# A helical minibinder against an alkylhydroperoxidase family enzyme

A tryptophan stands beside a phenylalanine on the C-terminal helix of this target, an alkylhydroperoxidase family enzyme from Pseudomonadota. The starting design, an 84-residue minibinder with four helices, meets this aromatic pair and extends across neighboring loops and helices. All structures and binding effects described here are computed, and none has been measured.

Target sequence: MTNTEGRIRLRTREDMTPDQQADYDEKPTSRTNLSRLFAVADTMYPHLRALNLAMATTITLPHAEREVVALATLFLERGEYEIAQHREVARMMGFSDEKVRAIEEQRYGDPMFDARERALLAFTRQVVKSVRVDEYVYAALAAFYDDRQIVETTYVIGNYMMLARISEVAELPIDGVVGASFWKSQAKVEA

Starting binder sequence: MTEEEFEKRAEEILEKLKELYEKLGAEEIFKRVKELMAVVNLNQVVSAGIKAIEPHPDEELKKEIDKVFLELLDLNEEYEKEQK

Here is the predicted structure of the unmutated complex.
């Protein structure tokens, strides 16, 4: 996708600050339309990158549980850019398509979810929809997670609510990189 | 560059990535990364492939993976520009 398809003109490498250019050159995740959108608000860019790094590296909430929370938040907020990204993350992590669909459809009582996942999903929905969390929903989560992890989970929810708003306000297009015929042949070759 | 040259260079880069993911114990994740390259935009597949291995304990190995993914993205951009 080019800069011309969303509401907000995405920065190109040439428009980036020197620090943003270094990220573009050194960090493959900086090449996405979302990262190029973050770059437009150059005053906030380094702080958002630091927050996202902390959630990737130092957070104590386990990765699979973070992904459950991320998917639930994004489906509730209808953050279409991030949904497209996180469907692929979930697939790569081994989530079944049916599990992702159950989260999307808010079928949190499905037997495929264990008690920990149900607690995360119920908590996430109340945080997103109500801000306020019922005592029994909080207690169910607290049976599995300590205070640090509960605050971390709330950070994950809030972060994806913020990202969904940024991308939707911008009408951020899905990344489009040509080369599909070669990449299709690679998918057919067994490892 | 020619399509044949592009394919050869891309295959070499993918072999390096496979070996790096194997060192992480993430062979199944890389298999899915390759499968998704056929149907998902390369920038998104690369970003998702990196997110899928979070967190990982080996910072030097992560740097190598990032570098090799950047080689792939750069190669693809170069080829795309020539095909305009």
């Amino acid at each position: 996708m080019t800069n011309t398809e969303g509401r907000i003109r995405l920065r190109t490498r040439e428009d980036m600050t020197p620090d943003q250019q270094a990220d573009y050159d050194e960090k493959p995740t900086s090449r996405t339309n979302l990262s190029r959108l973050f770059a437009v608000a150059d005053t906030m860019y380094p702080h958002l990158r630091a927050l996202n790094l902390a959630m990737a590296t130092t957070i104590t909430l386990p990765h699979a549980e973070r992904e459950v929370v991320a998917l639930a938040t994004l489906f509730l907020e209808r953050g279409e850019y991030e949904i497209a990204q996180h469907r692929e993350v979930a697939r790569m992590m081994g989530f079944s398509d049916e599990k992702v669909r159950a989260i999307e459809e808010q079928r949190y009582g499905d037997p495929m979810f264990d008690a920990r996942e149900r607690a995360l999903l119920a908590f996430t929905r109340q945080v997103v929809k109500s801000v306020r969390v019922d005592e029994y929903v909080y207690a169910a989560l607290a049976a599995f997670y300590d205070d640090r992890q509960i605050v971390e989970t709330t950070y994950v929810i809030g972060n994806y609510m913020m990202l969904a708003r940024i991308s939707e306000v911008a009408e951020l297009p899905i990344d489009g990189v040509v080369g599909a015929s070669f990449w299709k042949s690679q998918a057919k070759v067994e490892a | 560059m020619t399509e044949e040259e592009f394919e050869k260079r891309a295959e070499e880069i993918l072999e390096k990535l496979k070996e790096l993911y194997e060192k992480l114990g993430a062979e199944e994740i890389f298999k899915r990364v390759k499968e998704l390259m056929a149907v998902v935009n390369l920038n998104q597949v690369v970003s998702a492939g990196i997110k899928a291995i979070e967190p990982h304990p080996d910072e030097e190995l992560k740097k190598e993976i990032d570098k090799v993914f950047l080689e792939l993205l750069d190669l693809n951009e170069e080829y795309e520009k020539e095909q305009k």

Every replacement is made in the binder. Each design is built on the running best and compared with it, beginning with the starting sequence.

## Trp183 and the loop leading to it

Met37Leu/Ser47Thr is expected to be a stronger binder than the start. On helix 2, Leu37 keeps the methionine's contact with target Trp183. On helix 3, Ser47 only grazes the target, whereas Thr47, with its extra methyl group, rests against target Thr29 and Gln85. A less flexible side chain at 37 or a fuller fit at 47 could explain the gain, but their effects cannot be separated. Both are carried forward.

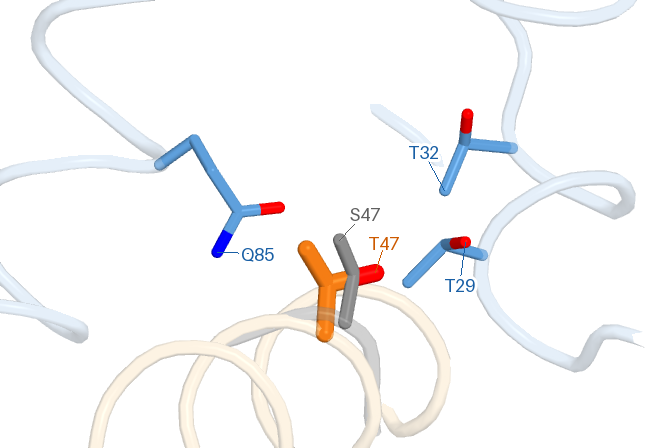
Ser47Thr beside target Thr29, Thr32 and Gln85, with the old side chain in gray, the new one in orange and target residues in blue. Dashes in these pictures mark polar contacts in a single prediction; some don't hold up in repeat predictions, and the text doesn't count them.

With Asn43Glu, the design is expected to be a stronger binder again. This residue of helix 3 shifts its contact from target Asp175 to the adjacent Gly176, and binder Ile29 regains a contact with target Met92. The new carboxylate forms no salt bridge, so the contacts do not readily explain the gain. Glu43 joins the running best.

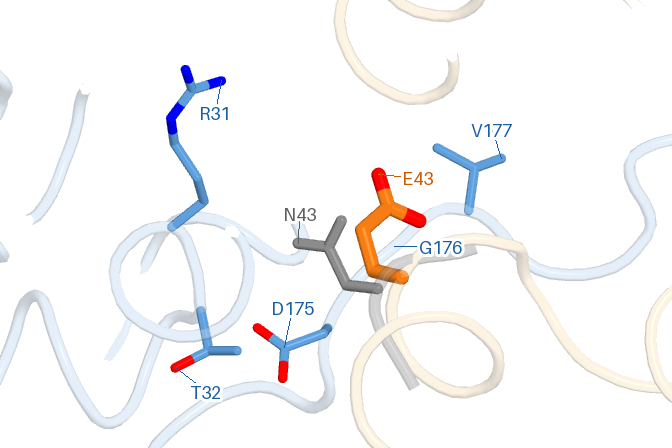
Asn43Glu with target Arg31, Thr32, Asp175, Gly176 and Val177.

Leu37Tyr is expected to make a much weaker binder. The leucine lies against target Trp183, but the tyrosine finds no lasting partner. Binder Leu42 also loses Trp183, and Leu36 loses target Arg91 and Met92. The long, hydroxyl-tipped ring probably fits poorly and unsettles its neighbors, and Leu37 stays.

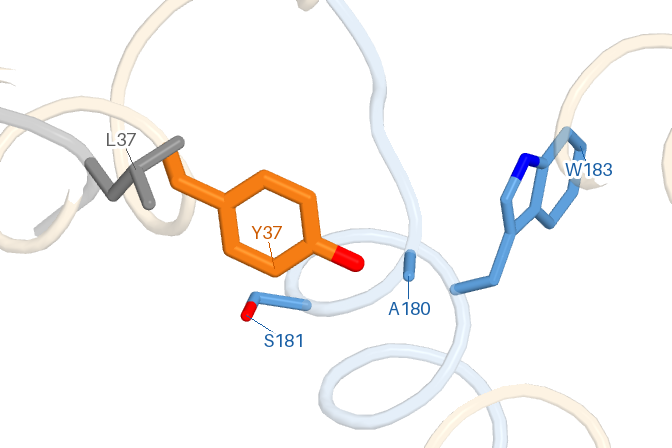
Leu37Tyr near target Ala180, Ser181 and Trp183.

Asn76Ala is expected to be an equally strong binder, or nearly so. Asn76, on helix 4, touches target Trp183 and hydrogen-bonds to it, while alanine scarcely reaches it. That bond seems to add little, perhaps because water can serve as a partner instead. The running best keeps Asn76.

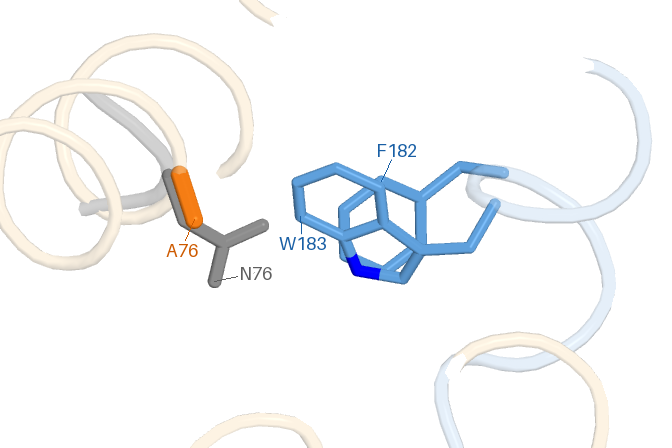
Asn76Ala next to target Phe182 and Trp183.

## Met92, Arg31 and the C-terminal helix

A much weaker binder is expected from Gly49Arg/Asp74Glu, and neither replacement is kept. On helix 4, Glu74 preserves the aspartate's salt bridge to target Arg31. On helix 3, Arg49 reaches target Met92, which the glycine hardly meets, while binder Ile29 loses that methionine and Gln44 loses its backbone hydrogen bond to target Gln85. Crowding by the arginine is plausible, though it is not tested alone.

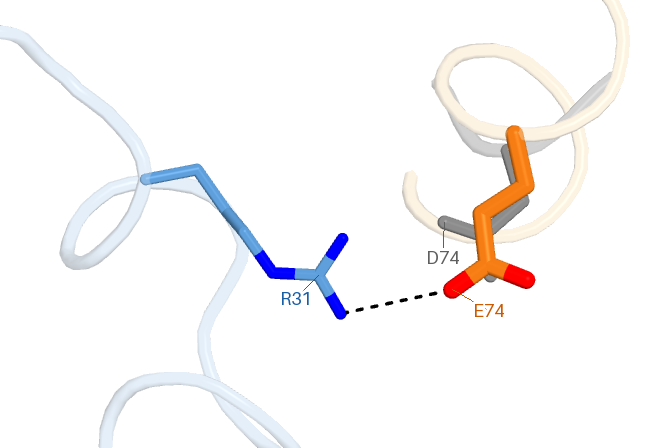
Asp74Glu opposite target Arg31.

Leu14Ala/Lys34Asn/Ala52Thr/Leu72Gln is also expected to be a far weaker binder. Position 14 has little contact before or after, and Thr52 still meets target Met92. Asn34 trades the lysine's salt bridge with target Glu190 for a hydrogen bond to the Gln186 backbone. The polar Gln72 touches target Phe182 where the leucine touched Trp183. The whole binder shifts, and its Phe6 and Leu42 leave Trp183 too. Uncovering the tryptophan may be the cost, but no single replacement can be blamed, and all are dropped.

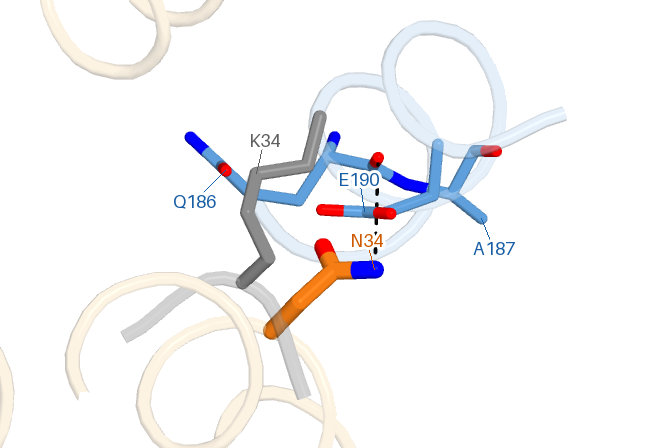
Lys34Asn with target Gln186, Ala187 and Glu190.

For Leu42Ser/Glu80Asp, the expectation is a much weaker binder. Leu42, at the start of helix 3, lies against target Trp183, and the small, polar serine all but loses it. Asp80, late in helix 4, picks up target Val178, while binder Glu43 ends up near the like charge of target Asp175. The lost hydrophobic contact is the likeliest cause, although the pair does not prove it. The running best is unchanged.

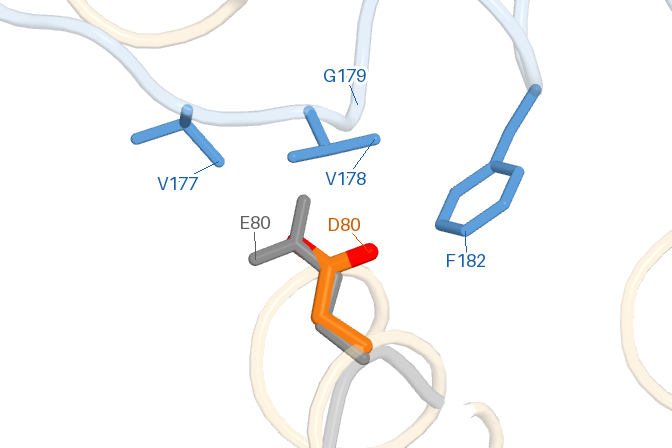
Glu80Asp near target Val177, Val178, Gly179 and Phe182.

## Around Glu88, His63 and Pro28

Asn41Pro/Glu43Leu/Thr47Ser/Pro55Ala is expected to be a binder of about the same strength. In the loop before helix 3, Pro41 still touches target Gly176 but cannot donate the asparagine's hydrogen bond to the Asp175 backbone. Leu43 spreads over target Arg31, Thr32 and Asp175, and Ser47 hydrogen-bonds to target Gln85. In the next loop, Ala55 stays against target His63, and binder Glu54 gains a salt bridge to target Arg66. Gains and losses may cancel, and the set is not adopted.

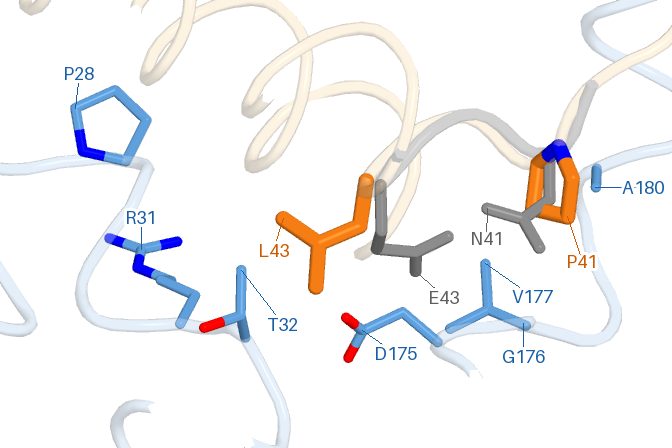
Asn41Pro and Glu43Leu with target Arg31, Thr32, Asp175 and Gly176.

Glu3Lys/Val33Ile/Leu36Arg/Pro55Ala is expected to be a stronger binder. Position 3 makes no persistent target contact with either charge, and Ile33, like the valine, rests on target Met92. Arg36, on helix 2, retains the leucine's contacts with target Arg91 and Met92 and adds a salt bridge to target Glu88, despite the nearby positive charge of Arg91. Arginine suits such a mixed surface, having a hydrocarbon stem and a charged tip.

Ala55 again touches target His63, and the bridge from binder Glu54 to target Arg66 reappears, suggesting that removing the proline lets the loop adjust. The credit belongs to the group, and all four replacements enter the running best.

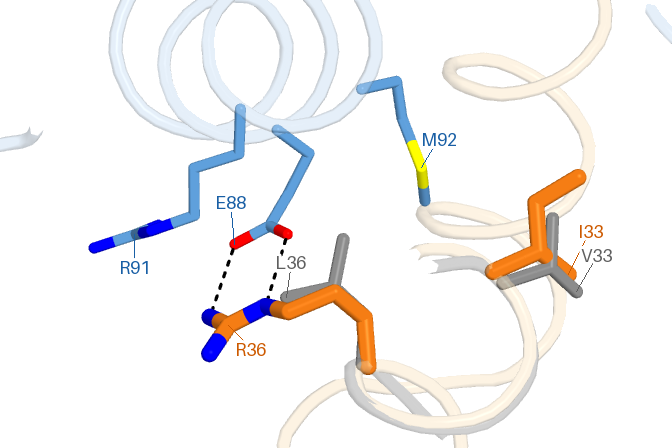
Leu36Arg and Val33Ile against target Glu88, Arg91 and Met92.

Asp66Asn is expected to be neither a stronger nor a weaker binder. Both side chains rest on target Pro28 from helix 4. They have much the same shape, so the charge appears to matter little here. Asp66 remains.

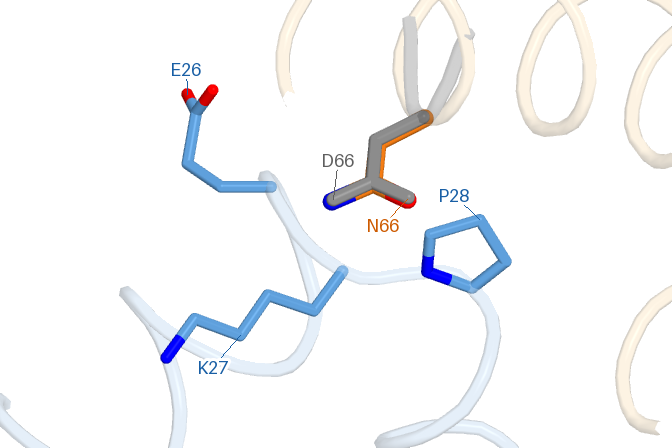
Asp66Asn beside target Glu26, Lys27 and Pro28.

Little change in binding strength is expected from Lys51Leu, on helix 3. Leucine meets target Val89 as the lysine does, and the hydrogen bond to target His63 survives because it comes from the binder's backbone. The lysine probably contributes through its hydrocarbon stem, which leucine can mimic. Lys51 is retained.

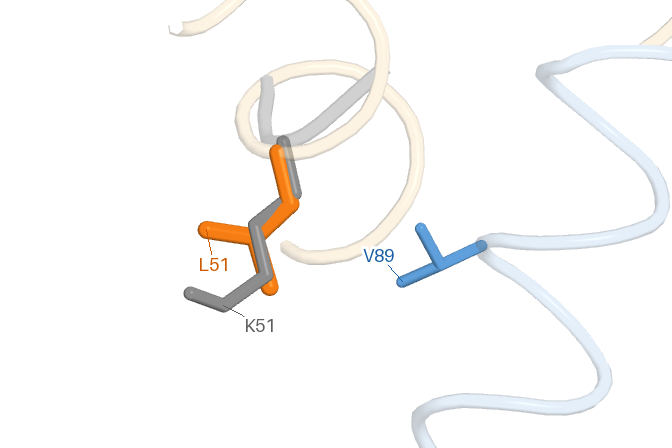
Lys51Leu against target Val89.

## The Gln85 helix and the aromatic pair

Leu42Tyr/Gln44Tyr is expected to be a weaker binder. Tyr44, on helix 3, keeps the backbone hydrogen bond to target Gln85 and lays its ring among target Tyr81, Ala84, Gln85 and Ile174. Tyr42, however, gives up target Trp183 and only brushes Gly179 and Ala180. As with serine at 42, a predicted loss accompanies departure from the tryptophan. The pair is discarded, leaving the value of Tyr44 alone unknown.

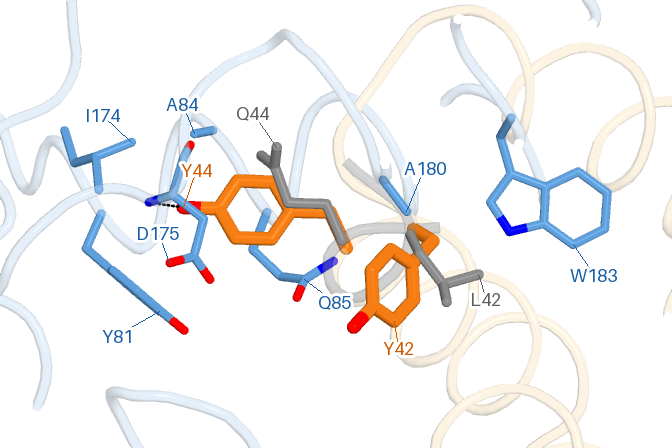
Gln44Tyr and Leu42Tyr with target Tyr81, Ala84, Gln85, Ile174 and Trp183.

A weaker binder is likewise expected with Ala10Pro/Leu14Val/Ala48Asn/Phe69Tyr. On helix 1, Pro10 keeps target Trp183 but exchanges Phe182 for Gln186, Val14 loses the leucine's contact with Trp183, and Phe6 leaves both aromatics. Asn48 adds target Gln85 to the alanine's contacts with Glu88, Val89 and Met92, while Tyr69 stays on target Pro28. Proline may distort helix 1, or the amide at 48 may sit badly against nonpolar neighbors. None is kept.

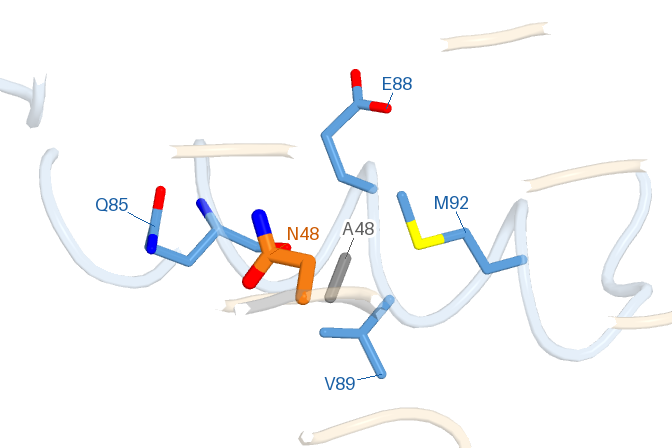
Ala48Asn among target Gln85, Glu88, Val89 and Met92.

## The His63 edge and the C-terminal helix

Ala55Ser is expected to be about as strong a binder as the running best. Serine keeps the contact with target His63 and adds hydrogen bonds to target Arg66 and the Ala56 backbone. These may merely replace bonds to water, and Ala55 stays.

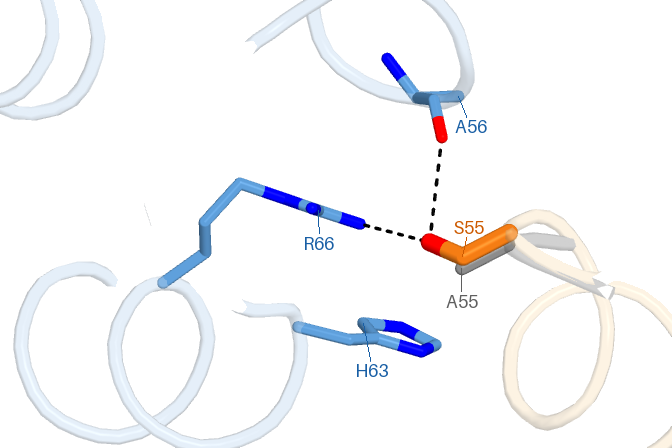
Ala55Ser with target Ala56, His63 and Arg66.

The design with Phe6Met/Leu37Phe/Ile50Tyr/Asp66Ala is expected to be a weaker binder and is set aside. Met6 holds target Phe182 but loses Trp183. Phe37, unlike the earlier tyrosine, stays on Trp183 and also reaches target Gln186. Tyr50 keeps target Pro28 but loses Thr29, and Ala66 still touches Pro28. Binder Lys51 and Glu54 lose their bonds to target His63 and Arg66. With losses so widespread, the effect of the ring at 37 is unresolved.

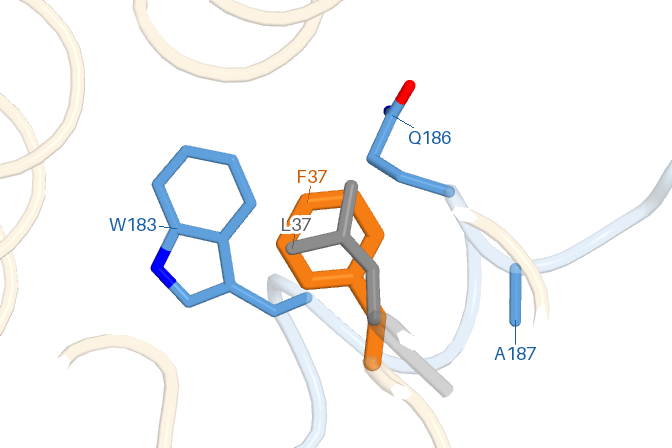
Leu37Phe beside target Trp183, Gln186 and Ala187.

With Glu7Asp, on helix 1, a binder of similar strength is expected. The shorter acid leaves target Phe182, hydrogen-bonds to target Ser185 and uses its backbone to bond to target Gln186. The exchange appears roughly even, and Glu7 is kept.

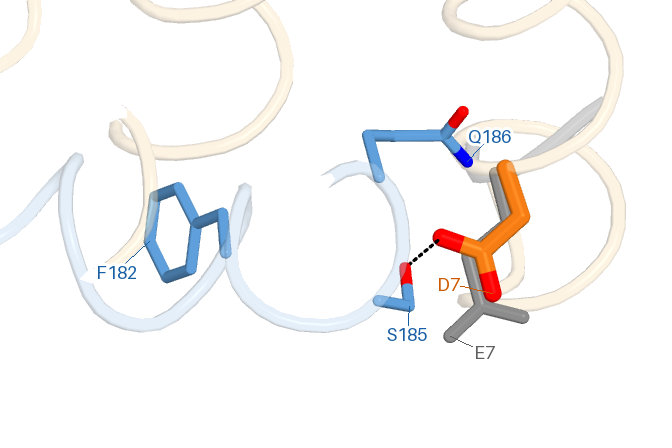
Glu7Asp near target Phe182, Ser185 and Gln186.

## The Met92 and Pro28 surfaces

Ala52Tyr is expected to give a far weaker binder. Alanine, on helix 3, sits against target Met92, and tyrosine extends to Met93 as well. Yet binder Arg36 loses Met92, Lys51 loses its backbone bond to target His63, and Glu54 loses its bridge to target Arg66. The ring probably wedges the surfaces apart where a methyl group fits. Ala52 remains.

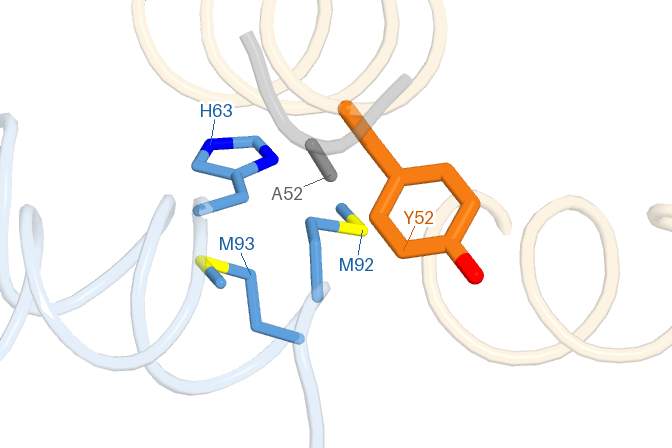
Ala52Tyr with target His63, Met92 and Met93.

Leu73Tyr/Glu80Asp is expected to be a comparable binder and is not adopted. On helix 4, Tyr73 keeps the leucine's contact with target Pro28 and adds Arg31, while binder Asp74 loses its salt bridge to that arginine, possibly an even trade. Asp80 merely skims target Gly179 and Ala180. Its apparent tolerance here points further toward Leu42Ser as the cause of the earlier loss.

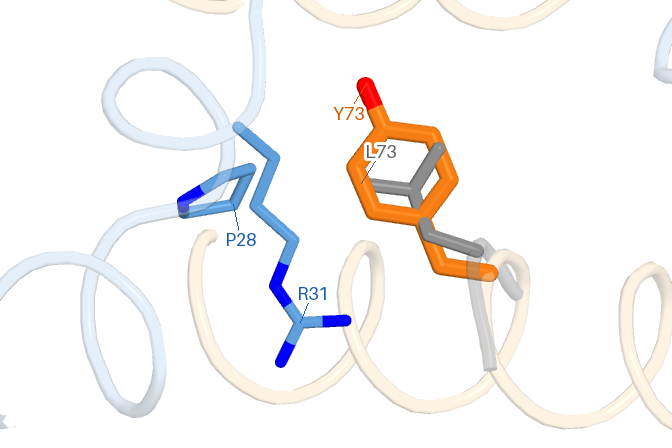
Leu73Tyr beside target Pro28 and Arg31.

## What this target wants from a binder

The best design overall carries Glu3Lys/Val33Ile/Leu36Arg/Met37Leu/Asn43Glu/Ser47Thr/Pro55Ala. It is expected to be a much stronger binder than the start, and its interface is predicted with confidence.

Final binder sequence: MTKEEFEKRAEEILEKLKELYEKLGAEEIFKRIKERLAVVNLEQVVTAGIKAIEAHPDEELKKEIDKVFLELLDLNEEYEKEQK

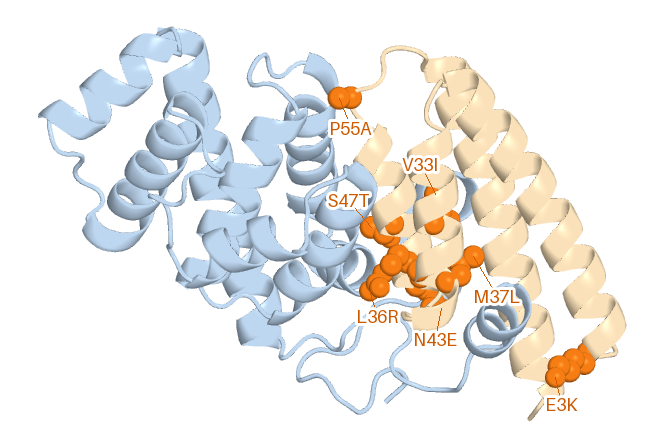
The final complex, with the target in pale blue, the binder in pale orange and side chains that differ from the start as orange spheres.

The predictions favor nonpolar cover for target Trp183, supplied by binder Phe6, Ala10, Leu14, Leu37, Leu42 and Leu72. Leucine is the best-supported choice at 37 and 42. The hydrogen bond from binder Asn76 appears dispensable.

Around target Met92, they favor the aliphatic Ile29 and Ile33, with small residues at 48, 49 and 52 on helix 3. Only at 52 is the need for a small side chain tested alone. Binder Ile50, Phe69, Leu70 and Leu73 provide a further nonpolar surface for target Pro28, and Thr47 meets target Gln85.

The favored design also pairs binder Arg36 with target Glu88, Glu54 with target Arg66, and Asp74 with target Arg31, although no bridge is individually shown to be essential. Glutamate is preferred to asparagine at 43, for unclear reasons. Binder positions 7, 51, 55 and 66 accept the single replacements tried.

The predictions argue against tyrosine at 37 or 52 and, less directly, serine or tyrosine at 42. Added bulk or extra hydrogen bonds are no assurance of a gain, and designs that give up nonpolar contact with Trp183 or crowd Met92 are generally expected to be weaker binders.